# Substitutions in a minibinder against a DUF86 domain-containing protein

The site on this DUF86 domain-containing protein from Eubacteriales posed a problem of mixed chemistry: its mostly helical surface interleaved nonpolar side chains with polar and charged ones, which are costly to strip of water. An 80-residue minibinder met it mainly through its first helix.

Target sequence: MKKYIDIIRKTLDLADTCLQGLEHVKTCINKGRFEDGLIMLHDSVQGYYHMEKALVPVLAKLPDNGMSPLSEALRNALDAVISIQERGERAKVLELMQFSVVPAYKKWHTELNRCLRPYVAS

Starting design: MPEKARITLARLKFKIAIIRLNIDDEEEEEKLIREALLRALEYLPSGGNPELVERLRRAVDEGGDVEELERLFEELYRSV

Co-folded model of the target and the binder:
């Protein structure tokens, strides 16, 4: 695990940033700034996939945890909101962000912190 | 106007965080972060914190150390 400390720290920082990004998406859409919201959504989805890739070797070394089903649920939520956005259904994008994407991300983020934060705490 | 600054800063924060996660070579990492900062500053004519924007712009123009540039960016990000 020691050789992954730097990746863990960087991933936890990006995970905090991604949560802020998803909240900004909701704010942008609520204010009628839909294009700005889509830009932030794109950045957040890319951030998540970068984290997912970086975490593959790290998660393989962890004891029993809830990351796999939480990652699957979050990926499903992200796929759904991307699909709805591509169809131009703006009100449904906000609904999915509020009731699916952000809650799934928070559950994933909470478990991620539980599993990984102890390795980088001083 | 503050909303445009927030979005630009949020996008820059994502870009920097992704660069740091994916780029192992320190020289290339610093080059990419500096380039991202330069581009973002072209689109920050006035944000919620013009003093910090100007300090960051001067630091970039003077060839400031990347760590100092990132500290100024984080201060600006939190202020907006």

Every structure and outcome here was computed by a prediction model, and none was measured. Each mutant was made from the running best, and its substitutions were carried forward only if it improved on that design.

## 1. Arg20→Pro

In the Arg20→Pro mutant, predicted binding was far weaker than in the starting design. Binder Arg20 had made a backbone hydrogen bond to target Lys10, and the mutant could not be placed reliably. Proline lacks an amide hydrogen and probably distorted the binding helix.

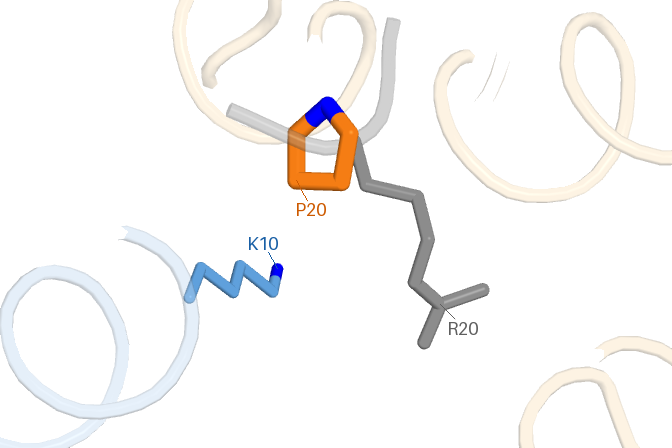
Arg20→Pro beside target Lys10, with the old side chain gray, the new one orange and target residues blue. Only one of the repeated predictions is pictured each time, with dashes for its possible hydrogen bonds; the discussion ignores those that don't recur across predictions.

## 2. Ile7→Gly/Ala10→Ile/Lys15→Asn

The computed result for Ile7→Gly/Ala10→Ile/Lys15→Asn was a large gain in affinity, and this mutant became the running best. Binder Ala10 had touched only target Met40, whereas isoleucine also reached Gln20 and His24. Binder position 7 gave up packing against target Cys28 and Asp36, and position 15 had no stable contact before or after. Binder Arg6 gained a hydrogen bond to target Gln20, and binder Lys13 a salt bridge to target Asp13. Fuller packing at position 10 plausibly helped, although the three effects were not separated.

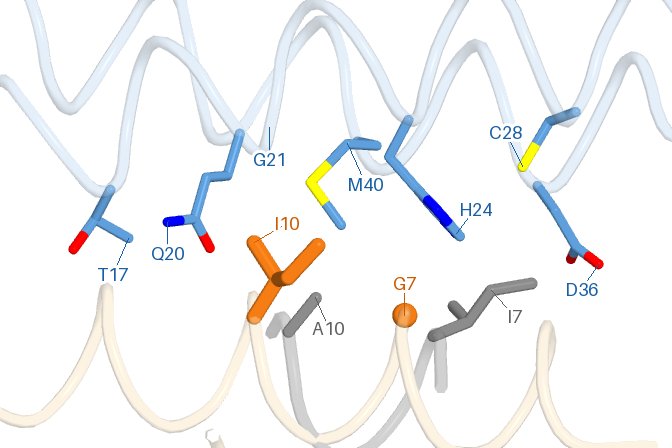
Ala10→Ile and Ile7→Gly near target Gln20, His24, Cys28, Asp36 and Met40.

## 3. Glu3→Ser/Ile10→Val/Phe14→Ile

The Glu3→Ser/Ile10→Val/Phe14→Ile form was predicted to grip the target about as tightly as the running best. Serine lost the salt bridges to target Lys31 and Arg33, valine kept only target Met40, and isoleucine covered less than phenylalanine. However, binder Ile18 gained packing against target Gln46 and Gly47, and binder Leu21 against target Lys10, so gains and losses may have cancelled.

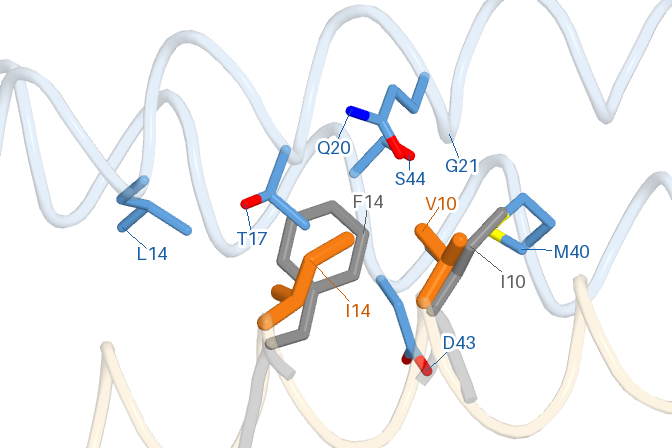
Phe14→Ile and Ile10→Val near target Leu14, Thr17, Gln20, Met40 and Asp43.

## 4. Gly7→Asp/Phe14→Trp/Arg20→His

Relative to the running best, Gly7→Asp/Phe14→Trp/Arg20→His made the modelled interaction far weaker. The aspartate bonded to target His24 and Arg33 but lay near the like charge of Asp36. Tryptophan lost target Leu14 and Gly47 while reaching Gly21, and histidine preserved the contacts with target Lys10. Binder Arg6 and Lys13 lost their polar bonds. Repulsion or added bulk could have shifted the helix.

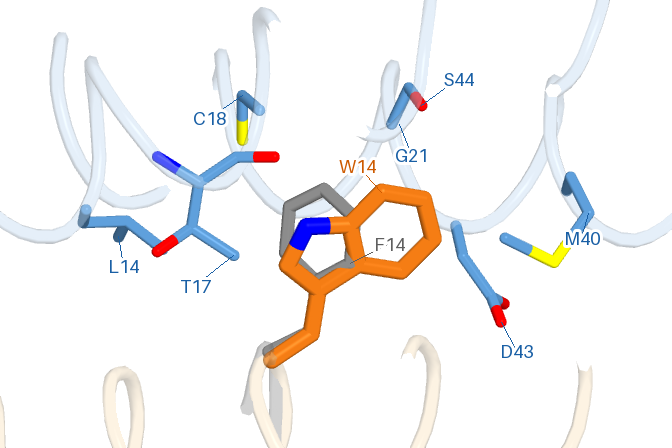
Phe14→Trp among target Leu14, Thr17, Cys18, Gly21, Met40 and Asp43.

## 5. Glu3→Asp/Arg6→Tyr/Arg20→Trp

Model output for Glu3→Asp/Arg6→Tyr/Arg20→Trp indicated severely impaired binding. Aspartate retained the salt bridges to target Lys31 and Arg33, but tyrosine only grazed target Gln20 and His24. Tryptophan packed against target Asp6, Ile7 and Lys10 without the earlier backbone hydrogen bond. The hydrogen bonds lost at binder positions 6 and 20 were plausible causes.

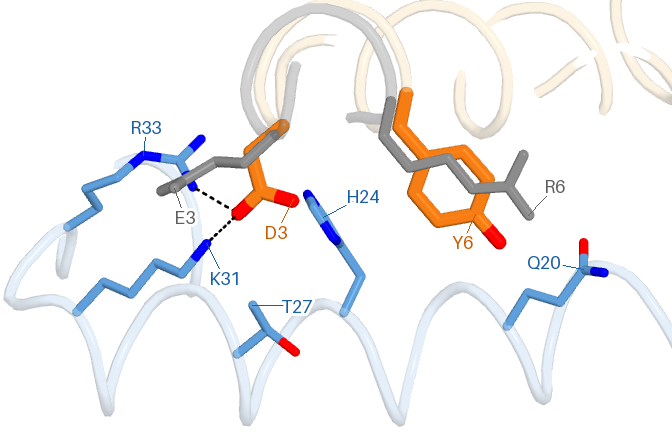
Glu3→Asp and Arg6→Tyr near target Gln20, His24, Lys31 and Arg33.

## 6. Ile10→Val/Lys13→Arg/Phe14→His

In the Ile10→Val/Lys13→Arg/Phe14→His mutant, predicted binding was weaker than in the running best. Valine no longer reached target His24, while arginine kept the salt bridge to target Asp13. Histidine hydrogen-bonded to the backbone of target Asp43 but surrendered much of phenylalanine's packing, and binder Arg6 disengaged. The new polar bonding apparently did not repay these losses.

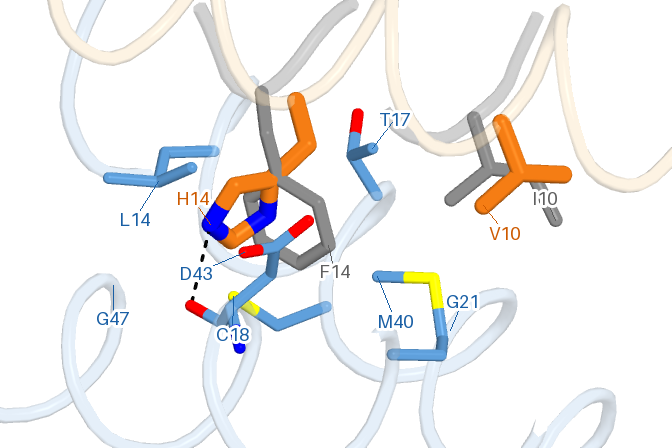
Phe14→His and Ile10→Val near target Leu14, Thr17, Met40 and Asp43.

## 7. Lys13→Glu/Leu21→Phe/Asn22→Asp

The computed result for Lys13→Glu/Leu21→Phe/Asn22→Asp was a loss in affinity. Charge reversal removed the salt bridge to target Asp13, and aspartate lost asparagine's hydrogen bond to target His50. Binder Glu3 also lost its salt bridge to target Lys31. Phenylalanine added packing against target Lys10 and Leu14, seemingly too little to compensate.

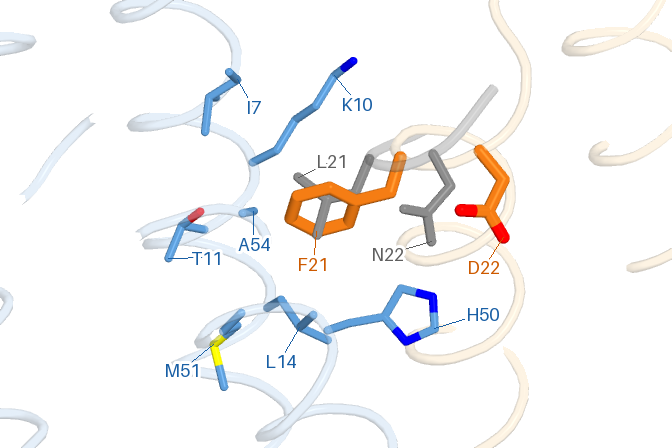
Leu21→Phe and Asn22→Asp near target Lys10, Leu14, His50 and Ala54.

## 8. Ile18→Lys

The Ile18→Lys form was predicted to grip the target less tightly. Lysine still lay against target His50 and added a hydrogen bond to Gln46, while binder Arg6 lost its packing with target His24. Confining a flexible, charged side chain probably cost more than the new bond returned.

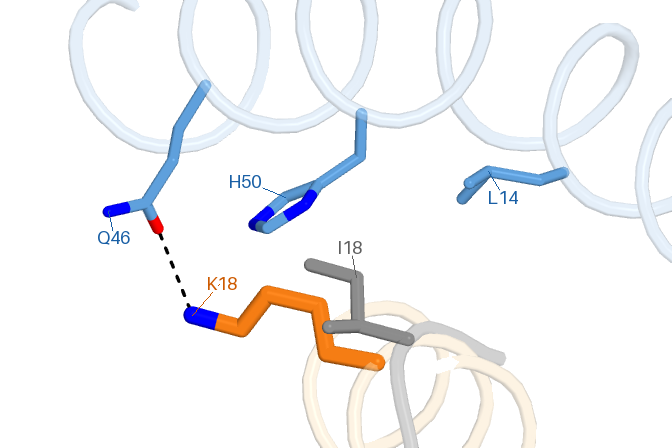
Ile18→Lys beside target Leu14, Gln46 and His50.

## 9. Lys4→Arg/Ile10→Asn/Lys13→Leu

Relative to the running best, Lys4→Arg/Ile10→Asn/Lys13→Leu made the modelled interaction far weaker, and no dependable binding geometry emerged. Binder Lys4 had only brushed the target, whereas Ile10 had packed against target Gln20, His24 and Met40, and binder Lys13 had paired with target Asp13. The latter two substitutions were thus the likelier causes.

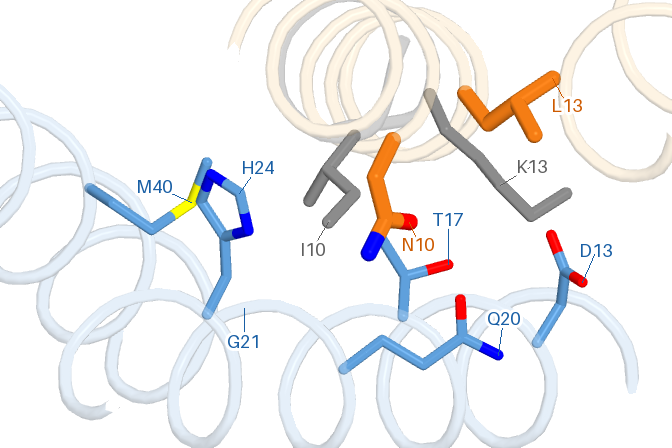
Ile10→Asn and Lys13→Leu, laid onto the earlier design's pose, near target Asp13, Gln20, His24 and Met40.

## 10. Ile10→Thr

Model output for Ile10→Thr indicated severely impaired binding. Threonine kept target Met40 but lost Gln20 and His24, and the polar bonds of binder Arg6 and Lys13 disappeared. Threonine branches like isoleucine but is shorter and carries a hydroxyl, so either size or polarity could have been responsible.

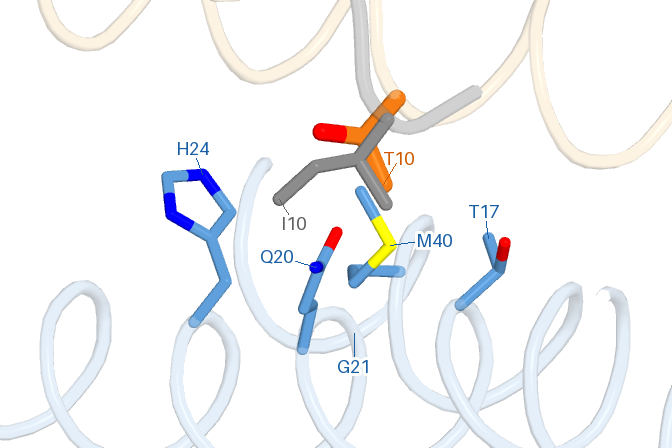
Ile10→Thr among target Thr17, Gln20, Gly21, His24 and Met40.

## 11. Lys13→Arg

In the Lys13→Arg mutant, predicted binding was about as strong as in the running best. Arginine still packed against target Thr17 and gained a hydrogen bond to it, while the salt bridge to target Asp13 lapsed. That bridge therefore appeared replaceable. Lysine was retained.

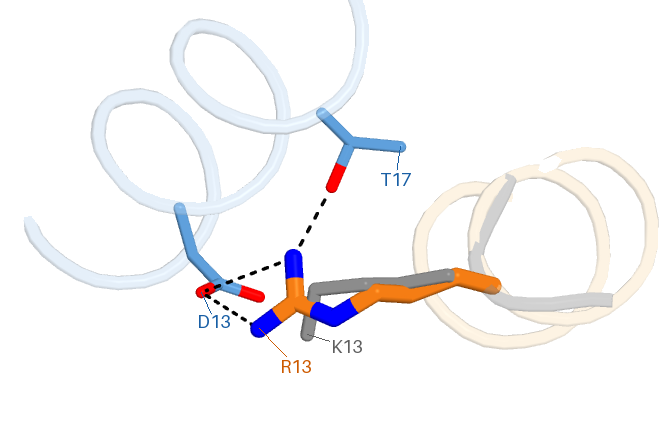
Lys13→Arg beside target Asp13 and Thr17.

## 12. Glu3→Pro

The computed result for Glu3→Pro was a loss in affinity. Near the start of the binding helix, glutamate had formed salt bridges with target Lys31 and the loop residue Arg33, both of which the uncharged proline merely skimmed. Binder Arg6 and Lys13 also lost their polar bonds, suggesting that the disturbance spread along the helix.

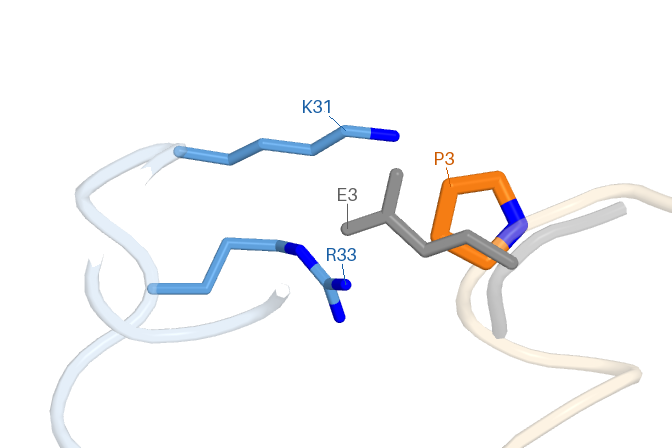
Glu3→Pro beside target Lys31 and Arg33.

## 13. Glu3→Asp

The Glu3→Asp form was predicted to grip the target about as tightly as the running best. The shorter acid kept the salt bridges to target Lys31 and Arg33 and added a backbone hydrogen bond to target His24. Charge seemed to matter more than length here, which pointed to the other substitutions as the source of mutant 5's loss.

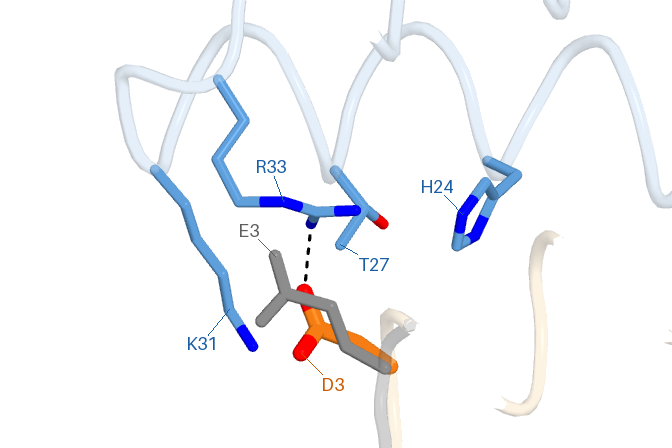
Glu3→Asp near target His24, Thr27, Lys31 and Arg33.

## 14. Ile10→Asn/Arg11→Glu/Lys13→Gln

Relative to the running best, Ile10→Asn/Arg11→Glu/Lys13→Gln made the modelled interaction far weaker, leaving the binder's placement uncertain. The substitutions removed the nonpolar side chain facing target Met40 and the positive partners of target Asp43 and Asp13. Glutamate may also have repelled Asp43, but no single cause could be assigned.

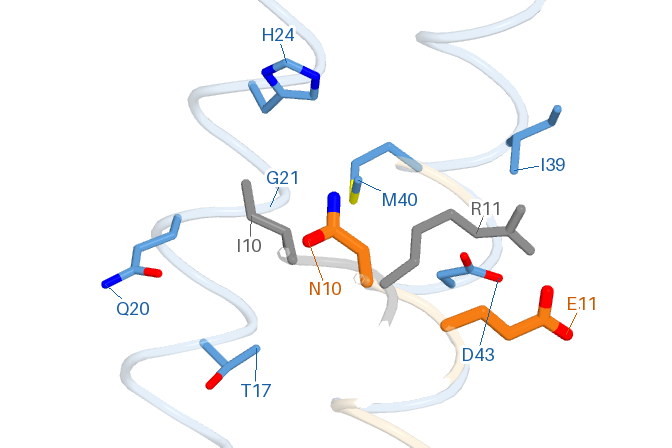
Ile10→Asn and Arg11→Glu with target Gln20, His24, Ile39, Met40 and Asp43.

## 15. Arg6→Tyr

Model output for Arg6→Tyr indicated impaired binding. The ring preserved packing against target His24 but not the hydrogen bond to Gln20, and binder Lys13 lost contact with target Asp13 and Thr17. A long, flexible hydrogen-bond donor probably suited this polar patch better than a rigid ring.

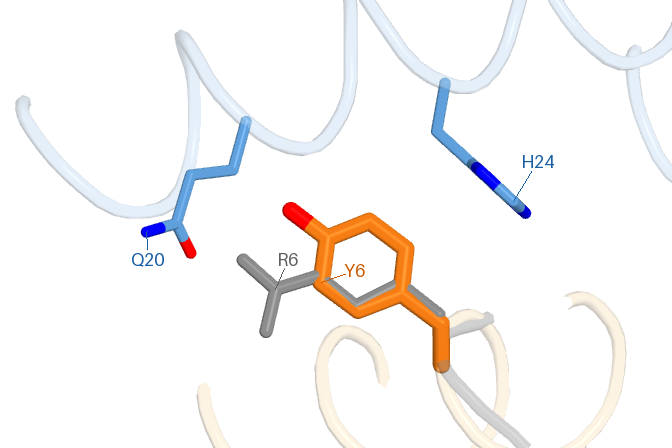
Arg6→Tyr beside target Gln20 and His24.

## 16. Ile10→Val

In the Ile10→Val mutant, predicted binding was far weaker than in the running best. Valine, nonpolar but one carbon smaller, held target Met40 and lost Gln20 and His24, as threonine had. This implicated reach, beyond polarity alone. The same substitution had accompanied milder outcomes in mutants 3 and 6, so its cost apparently depended on neighboring residues.

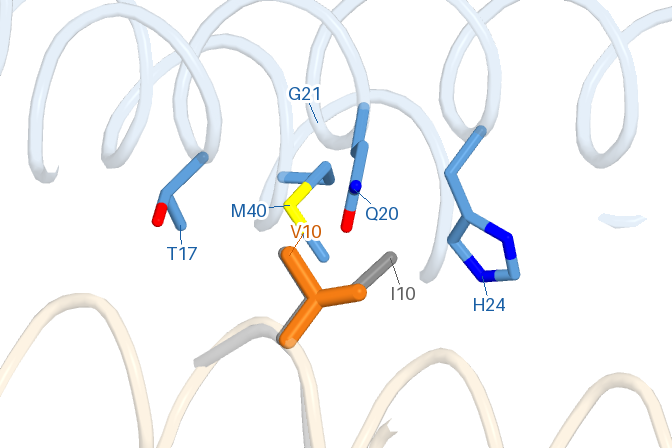
Ile10→Val among target Thr17, Gln20, Gly21, His24 and Met40.

## 17. Ile10→Arg/Arg11→Asn/Phe14→Gln

The computed result for Ile10→Arg/Arg11→Asn/Phe14→Gln was a large loss in affinity, with no trustworthy pose. Two central nonpolar side chains became charged or polar, and the salt-bridge partner of target Asp43 was removed. Presumably too little nonpolar surface remained to cover target Leu14 and Met40.

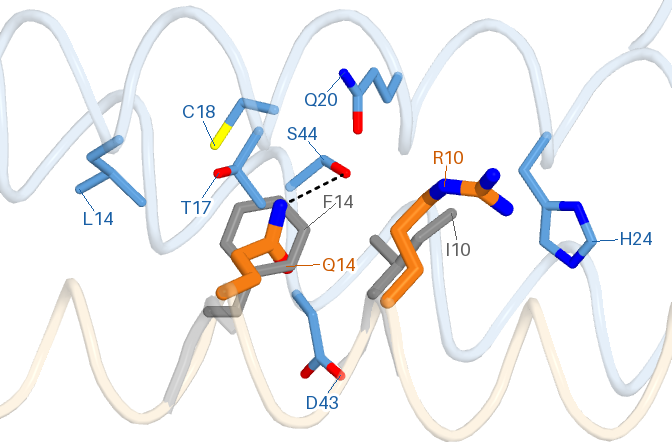
Phe14→Gln and Ile10→Arg with target Leu14, Thr17, Gln20, His24 and Asp43.

## 18. Phe14→Ile

The Phe14→Ile form was predicted to grip the target more tightly and became the running best. Isoleucine kept target Leu14, Thr17, Cys18 and Asp43 but released Met40, Ser44 and Gly47. Binder Ile18 now reached target Gly47, and binder Leu21 reached target Lys10. The smaller nonpolar residue may have let the helix settle more closely, which could also have offset the losses in mutant 3.

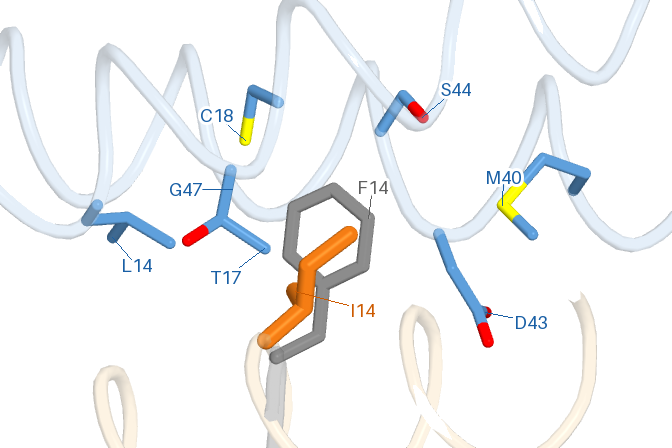
Phe14→Ile among target Leu14, Thr17, Cys18, Met40, Asp43 and Gly47.

## 19. Glu3→Asp/Ala5→Thr/Asn22→Thr

Relative to the running best, Glu3→Asp/Ala5→Thr/Asn22→Thr left the modelled interaction essentially unchanged. Aspartate paired with target Arg33 as well as Lys31, binder position 5 still made no lasting contact, and binder Thr22 replaced the hydrogen bond to target His50 with packing. Nearby nonpolar contacts were redistributed without evident net benefit.

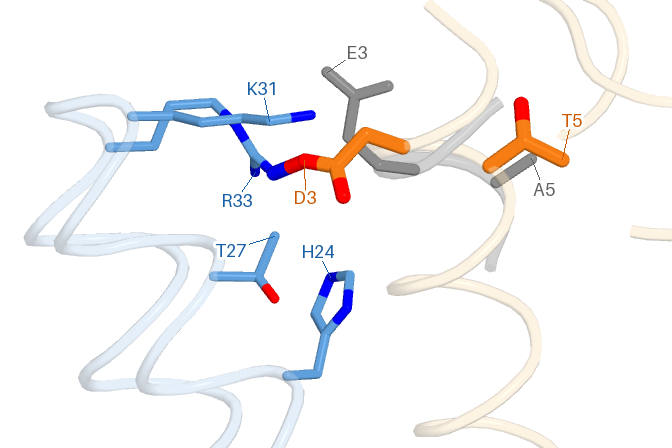
Glu3→Asp and Ala5→Thr with target His24, Thr27, Lys31 and Arg33.

## Final design and interface preferences

The overall best was mutant 18, which carried Ile7→Gly/Ala10→Ile/Phe14→Ile/Lys15→Asn. Its interface was modelled with confidence, and its predicted binding was far stronger than the starting design's.

Final design: MPEKARGTLIRLKINIAIIRLNIDDEEEEEKLIREALLRALEYLPSGGNPELVERLRRAVDEGGDVEELERLFEELYRSV

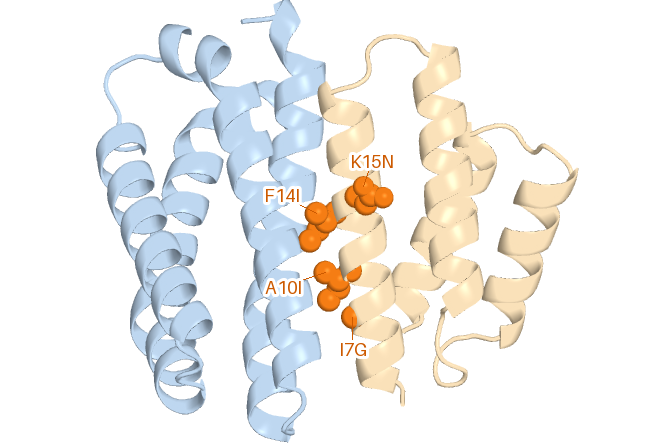
The whole final complex, with the target pale blue, the binder pale orange and side chains that differ from the start as orange spheres.

The predictions favored a helix with a closely fitted nonpolar center. Binder position 10 did best with isoleucine, which spanned target Gln20, His24 and Met40. Position 14, facing target Leu14, Thr17 and Cys18, preferred isoleucine to phenylalanine, and position 18, against target His50, preferred it to lysine. Binder Gly7 and Asn15 were never tested alone.

Around this center, the predictions favored complementary polar groups: either acid at binder position 3 for target Lys31, arginine at 6 for target Gln20, and lysine or arginine at 13 beside target Asp13 and Thr17. Binder Arg11 and Asn22 bonded to target Asp43 and His50, respectively, although their contributions were not isolated. The choices to avoid were shorter or polar residues at binder position 10, proline at 3 or 20, tyrosine at 6 and lysine at 18, along with, less certainly, acids at 7, 11 or 13 and bulkier or polar residues at 14.